# Shaping a nanobody against a Weissella TPR protein

The target is a tetratricopeptide TPR_2 repeat protein from Weissella, or possibly one domain of it. Its binding site spans several helices and nearby loops, mixing hydrophobic patches with acidic side chains.

Target sequence: MPETNAMERSVSELVQLIEMDADNWSAYVDLIGALVLSNALPEAEELGLKSLTLFADNPEAVDHLLYAVGNVYYTAGAYDRAQTFFDRITLESLRLDAALMQAQSLYGQGQYKKALAFALTYTEKVPTDVDGHVLLGRVWLALNNLDTAKDMFDKALGLDADHYGANFGRGVVAVSNGDAQHNEWLEKAKQLNPVQFKSDAEQLDGLLTVLGGN

Starting nanobody: QVQLVESGGGLVQAGGSLRLSCTASGRFDVFANVAWFRQAPGKERDRVSAILMVDGSTWYHDSVKGRFTISRDNAKNTVYLQMNSLKPEDTAVYYCAASFQLYVHSAENYRYWGQGTQVTVSS

Folding the sequences together gives this model.
């Protein structure tokens, strides 16, 4: 109730900014973002595509609108469509900000070598973001490079010892190396998020036998 | 348009503590991403800490992790930065920033900024 009303007021304020100055491209970018946060994805898409046409002669606006539209499709799970918008961004800082979403999208599509390139770019820019290192670990694990995956998950654990994904990923490396008997990382992941752990462990058939001694 | 206002800066001796506050003229919890930046003279604005409003997750620059804590109080419409064990190299103007986009990290890509509050740490 209060959150919904506050978001409606923020959307109203952004619309008023646009009504007062139709050339205010940053208000359009912010409105698209607010619509995504309120799960109004069809409205965000329509506004975003229209705005790209409206501001086509302003390269700065186009870059920010491409980012916003890419985020609409990323949020909708339309990863291949999101990539087409992110790929058109020319401003380096926005390309770097989009890189984690691109890496995650490519990973979800099974394009691990491409995902690796974007994940490396992101972690070079933001080396203290645990999620970047966790994604790198997951990508290296999918590429069957267990030593490098281990290093990435250990780096993530050094940044946040209580990170679910880092503990689960490190535990999967241990299972894959045959060190499954007393897997402290999988036990920690289960404690951190039992619901997510159940889902993730069902996808890894061998993990249930390792943890069944509980 | 939403206005952000920082407070709580000042002069403090090394090893001391300060708590910065950021308030918004509208609701803070409509944003996806709220961050603290700092800018020392002649340097770029660097992101110090961030909080994701959807789930409260936090991020810290390595140089401040363990010393600084970002938090929020939605009832008071305020985001805080608790700064402990301050060092002279923490001297900077500190800025509160916000975005409707979840994955914005670079200063140039945040659209909502306060005017800043000076923090000076004497040796």
């Amino acid at each position: 109730m209060p959150e919904t009303n506050a978001m409606e007021r923020s959307v109203s304020e952004l619309v008023q900014l646009i009504e007062m100055d139709a050339d205010n491209w940053s208000a359009y970018v912010d409105l698209i973002g607010a619509l995504v946060l309120s799960n109004a994805l069809p409205e965000a898409e329509e506004l975003g595509l229209k705005s790209l046409t409206l501001f086509a002669d302003n390269p700065e606006a186009v870059d920010h609108l491409l980012y916003a539209v890419g985020n609409v499709y990323y949020t909708a799970g339309a990863y291949d469509r999101a990539q087409t918008f992110f790929d058109r961004i020319t401003l380096e800082s926005l390309r770097l900000d989009a890189a984690l979403m691109q890496a995650q999208s490519l990973y979800g599509q099974g394009q691990y070598k491409k995902a690796l390139a974007f994940a490396l770019t992101y972690t070079e820019k933001v080396p203290t973001d645990v999620d970047g290192h966790v994604l790198l670990g997951r990508v290296w694990l999918a590429l069957n490079n267990l030593d490098t995956a281990k290093d990435m998950f250990d780096k993530a654990l050094g940044l946040d010892a209580d990170h679910y994904g880092a503990n689960f990923g490190r535990g999967v490396v241990a299972v894959s190396n045959g060190d499954a008997q007393h897997n402290e990382w999988l036990e920690k992941a289960k404690q951190l998020n039992p619901v997510q752990f159940k889902s993730d462990a069902e996808q890894l058939d061998g993990l249930l036998t390792v943890l069944g001694g509980n | 348009q939403v206005q952000l206002v920082e407070s709580g800066g000042g002069l403090v001796q090394a090893g001391g503590s300060l708590r910065l506050s950021c308030t918004a003229s509208g609701r803070f919890d409509v944003f996806a991403n709220v961050a603290w930046f700092r800018q020392a003279p002649g340097k770029e604005r660097d992101r110090v800490s961030a909080i994701l409003m959807v789930d409260g997750s936090t991020w810290y620059h390595d140089s401040v992790k363990g010393r600084f804590t970002i938090s929020r109080d939605n009832a008071k419409n305020t985001v805080y930065l608790q700064m402990n064990s301050l060092k002279p190299e923490d001297t900077a103007v500190y800025y509160c920033a916000a975005s409707f986009q979840l994955y914005v990290h670079s200063a140039e890509n945040y659209r909502y900024w306060g005017q800043g509050t000076q923090v000076t740490v004497s040796s």

Every structure and binding effect here comes from computation, with no experiment behind it. Residues are numbered sequentially along each chain, not by an antibody scheme. Each mutant is made from, and compared with, the best design so far, called the template.

## 1. Phe100 to Leu

The binder's Phe100, in CDR3, rests against target Leu14, Asp30, Gly33, Ala34 and Leu37. Does changing it to Leu hurt binding?

Yes, predicted binding falls sharply, and no reliable pose emerges. Leucine is still hydrophobic, but probably cannot cover this helical surface as a broad, flat ring does.

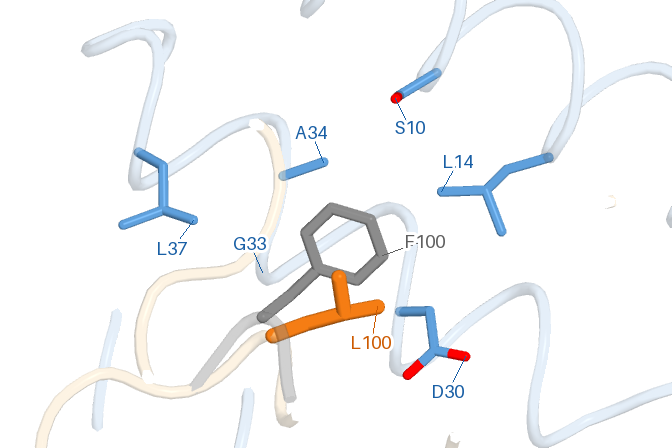
Phe100 to Leu, overlaid on the template's pose near target Leu14, Gly33 and Leu37, with the old side chain gray, the new orange and the target's residues blue. Only one of the repeated predictions is pictured each time, with dashes for its possible hydrogen bonds; only those that persist from model to model count as bonds in the text.

## 2. Asn109 to Leu and Arg111 to His

In CDR3, Asn109 hydrogen-bonds to target Ser93 and Asp97 and touches Leu94. The binder's Arg111 forms a salt bridge with target Asp30 and meets Trp25, Ser26 and His64. What follows from changing them to Leu and His, respectively?

Predicted binding becomes stronger, and both changes enter the template. Leu109 lies against target Tyr67, Leu94 and Asp97, while His111 touches Ser26 and Val29 and hydrogen-bonds to Asp30. Leucine plausibly suits its partly hydrophobic surroundings, though this mutant alone cannot divide the credit.

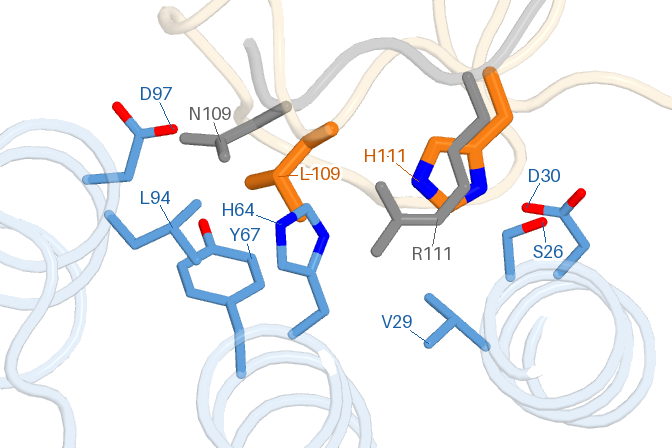
Asn109 to Leu and Arg111 to His, with target Asp30, Tyr67, Leu94 and Asp97.

## 3. Ala32 to Tyr

Ala32, in the binder's CDR1, touches target Leu37. Which way does binding move with Tyr here?

Steeply downward in the prediction, with no trustworthy arrangement of the complex. There may be room beside Leu37 for a methyl group but not a ring.

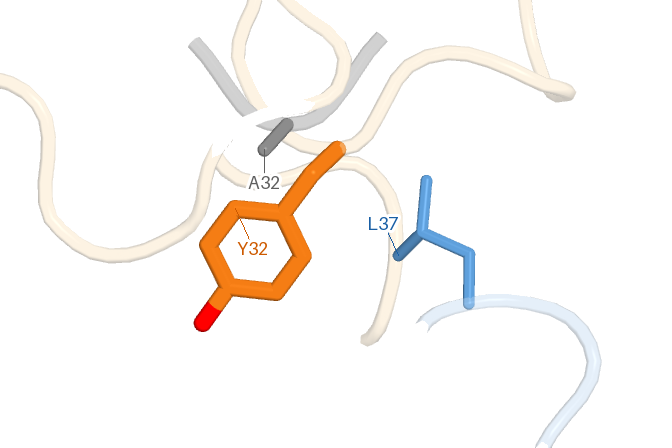
Ala32 to Tyr beside target Leu37.

## 4. Leu102 to Asn and Leu109 to Tyr

In CDR3, Leu102 contacts target Leu37, and Leu109 contacts target Tyr67, Leu94 and Asp97. Is it worth making the first Asn and the second Tyr?

Probably not; binding is predicted to fall a long way. The pose shifts, with Tyr109 reaching target Trp25, Ser26, Glu60 and His64, and the Asn102 backbone bonding to Tyr67. These contacts apparently fail to replace the leucines' packing, but either change could be responsible.

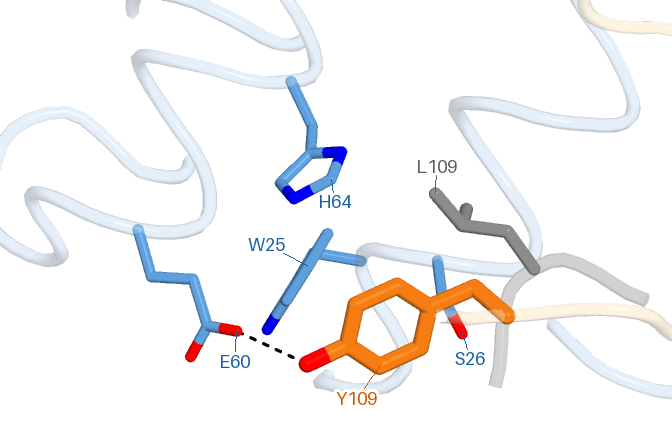
Leu109 to Tyr, with the template overlaid on the new pose near target Trp25, Glu60 and His64.

## 5. Phe100 to Asn and Gln101 to Lys

The binder's Phe100 covers the patch around target Gly33, while its neighbour Gln101 bonds to the backbone of target Val29 and touches Ala68. Does replacing them with Asn and Lys hurt?

Yes, modelled binding is far weaker, and the nanobody cannot be placed with confidence. Losing the ring may be enough, as mutant 1 suggests, so the lysine's own effect is unknown.

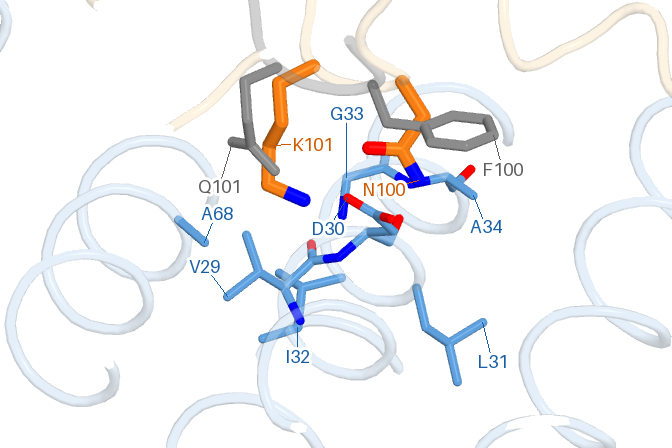
Phe100 to Asn and Gln101 to Lys, overlaid on the template's pose near target Val29, Gly33 and Ala68.

## 6. Val30 to Tyr

Val30, in CDR1, sits against target Ala6 and Met7. What does Tyr at this position do to binding?

It is predicted to become much weaker. The tyrosine meets target Ser10 instead, the nanobody shifts, and its Arg27 leaves Ala6. The ring seems too bulky for the valine's place.

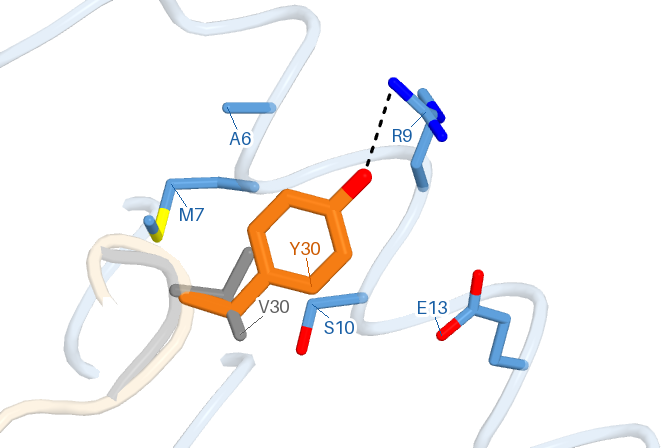
Val30 to Tyr, with the template overlaid on the new pose near target Ala6, Met7 and Ser10.

## 7. Ser106 to Arg

Ser106, in CDR3, touches target Ser93 and hydrogen-bonds to Asp97 through both backbone and side chain. In which direction does Arg take binding?

Downward, according to the prediction. Although Asp97 offers an opposite charge, no salt bridge appears and only the backbone bond survives. The binder's Glu108 also loses its bond to Ser93. A short hydroxyl probably reaches this carboxylate more easily than a long side chain can.

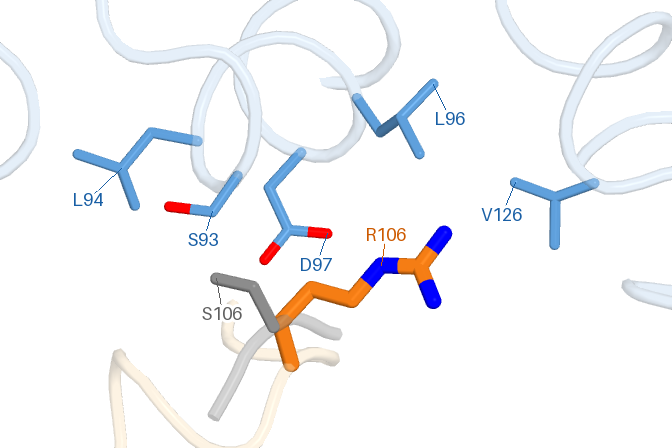
Ser106 to Arg near target Ser93 and Asp97.

## 8. Phe100 to Glu and His111 to Ser

The binder's Phe100 and His111 both contact target Asp30, the first by packing and the second also by a hydrogen bond. Are Glu at 100 and Ser at 111 worth having?

Probably not; a large loss of binding is predicted, and no dependable pose is found. Glutamate would bring negative charge to a mostly hydrophobic patch beside Asp30, and serine may be too short to stand in for histidine. Their effects cannot be separated.

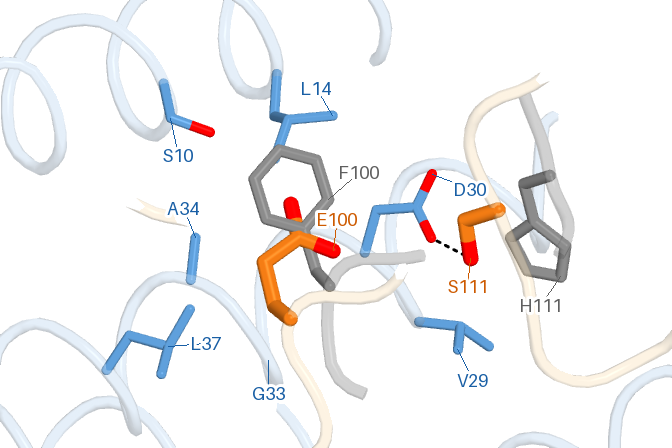
Phe100 to Glu and His111 to Ser, with target Leu14, Val29, Asp30 and Leu37.

## 9. Leu109 to Asn

The binder's Leu109 nestles among target Tyr67, Leu94 and Asp97. Does restoring the original Asn, while keeping His111, hurt binding?

Yes, the computed loss is large. Asn109 touches Leu94 and hydrogen-bonds to Asp97, but gives up Tyr67. This isolates one half of mutant 2: with His111 present, leucine matters, probably because its packing is worth more here than a polar bond.

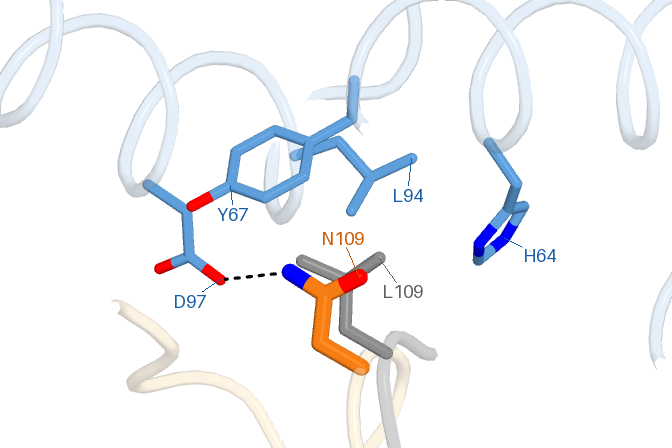
Leu109 to Asn among target His64, Tyr67, Leu94 and Asp97.

## 10. Ser106 to Pro

The binder's Ser106 holds target Asp97 with backbone and hydroxyl alike. What is the consequence of changing it to Pro?

Predicted binding becomes much weaker. Proline touches target Leu94 and Asp97, but has neither a hydroxyl nor a backbone NH to donate. The missing hydrogen bonds are the likely cost.

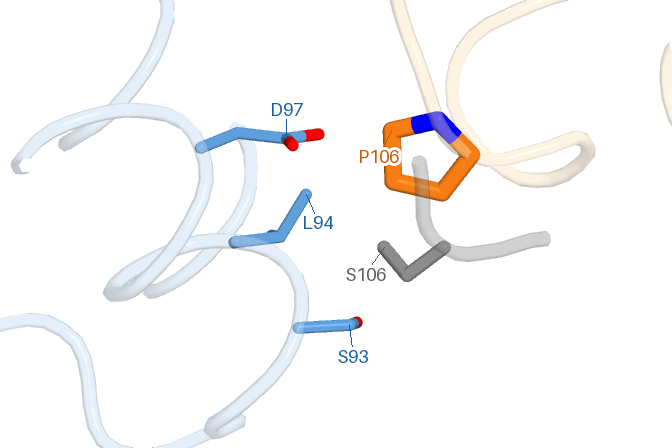
Ser106 to Pro beside target Ser93, Leu94 and Asp97.

## 11. Val30 to Thr and Ala32 to Asp

In CDR1, Val30 touches target Ala6 and Met7, and Ala32 touches target Leu37. Where does binding go when they become Thr and Asp?

Far downward, as modelled. In a shifted pose, Thr30 keeps Ala6 and bonds through its backbone to target Ser10, while Asp32 lies against Met7 and Leu37. The binder's Arg27 gains a salt bridge to target Glu13. Putting polar groups against hydrophobic ones may outweigh that gain, though neither change is tested alone.

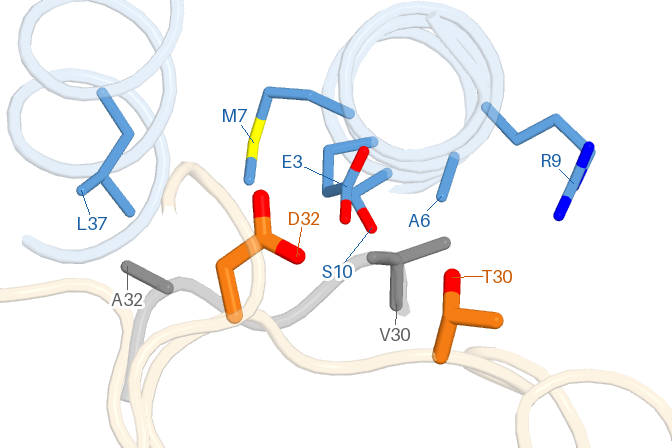
Val30 to Thr and Ala32 to Asp, with the template overlaid on the new pose near target Ala6, Met7, Ser10 and Leu37.

## 12. Ala32 to Val and Ser106 to Val

The binder's Ala32 meets target Leu37, and its Ser106 meets Ser93 and Asp97. Would Val at both positions pay off?

Probably not; binding is expected to drop steeply. Both valines keep those neighbours, but the side-chain bond to Asp97 disappears, as does the bond from binder Glu108 to Ser93. The lost hydroxyl, crowding at position 32, or both could explain it.

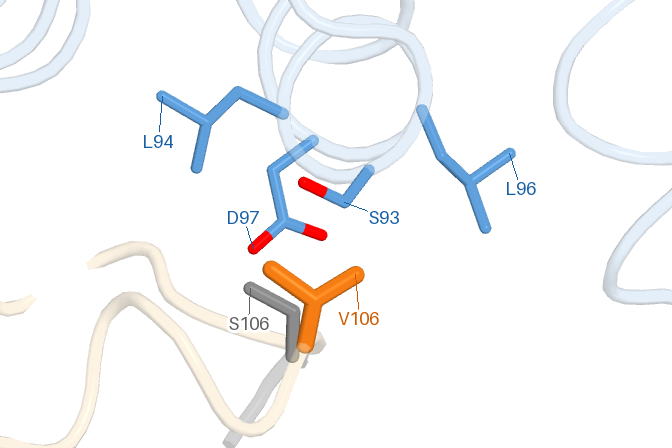
Ser106 to Val near target Ser93 and Asp97.

## 13. His111 to Gly and Tyr112 to Lys

His111 and Tyr112, in CDR3, each hydrogen-bond to target Asp30. Does changing them to Gly and Lys hurt?

Yes, predicted binding suffers greatly, and the pose moves. Gly111 only grazes Asp30, and Lys112 finds no lasting partner. A nearby positive charge seems a poor substitute for this pair of well-placed rings.

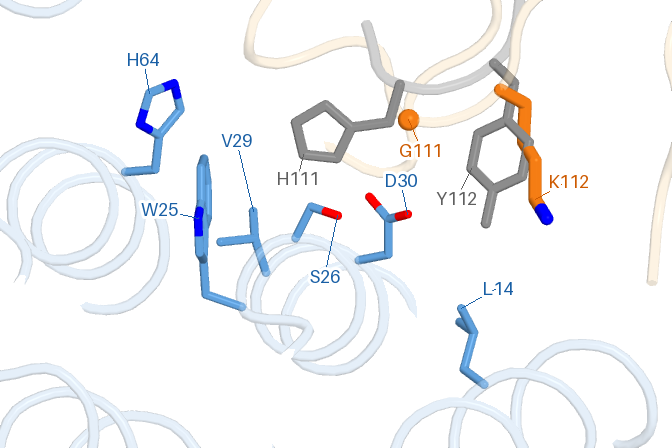
His111 to Gly and Tyr112 to Lys, with target Ser26, Val29 and Asp30.

## 14. Tyr103 to Gly

Tyr103, in CDR3, leans on target Met101 and bonds through its backbone to Tyr67. What happens to binding when Gly takes its place?

It is predicted to become stronger, so Gly103 joins the template. The Met101 contact goes, but the backbone bond remains. Target Tyr67 also gains a backbone bond from binder Leu102 and packing from Val104. Glycine's flexibility or small size may let the loop settle around that ring.

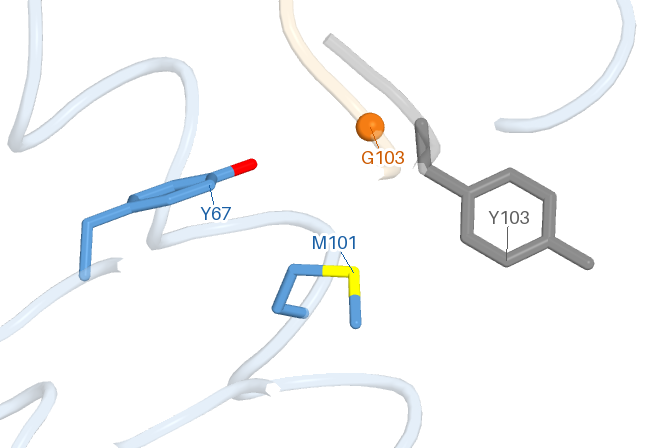
Tyr103 to Gly near target Tyr67 and Met101.

## 15. Asp29 to Trp and Glu108 to Ile

Asp29, in CDR1, touches target Pro2. Glu108, in CDR3, contacts target Leu91 and Leu94 and lies near the like-charged Glu60. Which way does binding move with Trp at 29 and Ile at 108?

Sharply downward in the prediction. Trp29 makes no consistent contact, while Ile108 meets target His64 and Leu94. Removing a repulsion might have been expected to help, and the contacts do not clearly explain so large a loss.

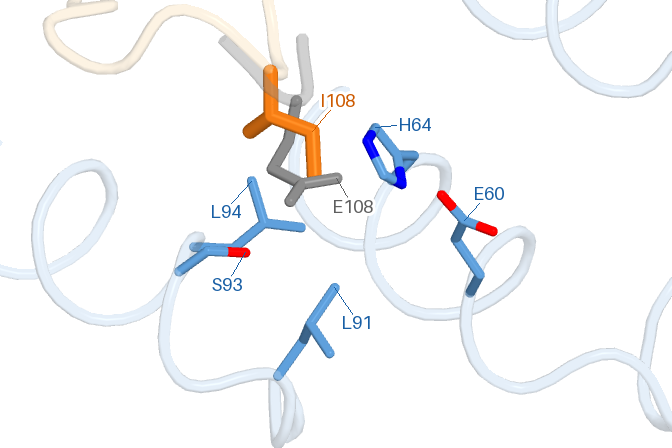
Glu108 to Ile among target Glu60, His64, Leu91 and Leu94.

## What this target wants

The best design carries Asn109 to Leu, Arg111 to His and Tyr103 to Gly, and is predicted to bind far better than the starting nanobody.

Final sequence: QVQLVESGGGLVQAGGSLRLSCTASGRFDVFANVAWFRQAPGKERDRVSAILMVDGSTWYHDSVKGRFTISRDNAKNTVYLQMNSLKPEDTAVYYCAASFQLGVHSAELYHYWGQGTQVTVSS

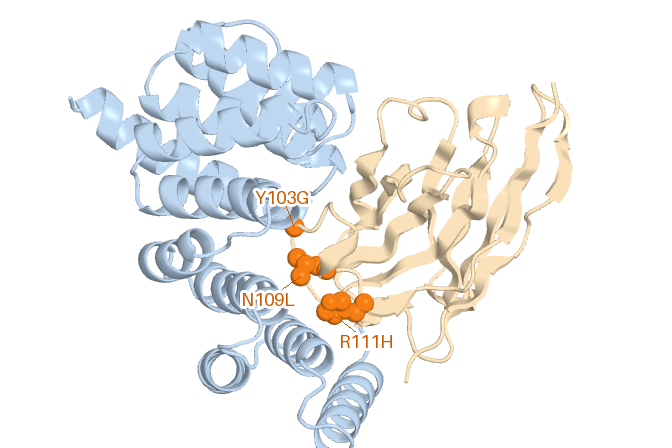
The final complex, with the target pale blue, the binder pale orange and side chains that differ from the start as orange spheres.

The predictions favor an interface carried mainly by CDR3. They prefer aromatic Phe100 over the patch around target Gly33, and hydrophobic Leu109 between target Tyr67 and Leu94. Target acids are best met by well-placed hydrogen-bond donors: Ser106 for Asp97, and His111 with Tyr112 for Asp30. At binder position 103, glycine is favored over tyrosine, apparently helping the loop engage Tyr67. In CDR1, small nonpolar Val30 and Ala32 suit target Ala6, Met7 and Leu37.

The predictions argue against adding bulk or polarity at those CDR1 positions, removing the ring at 100 or the hydroxyl at 106, and trading an existing hydrogen bond for a positive charge simply because an acid is nearby.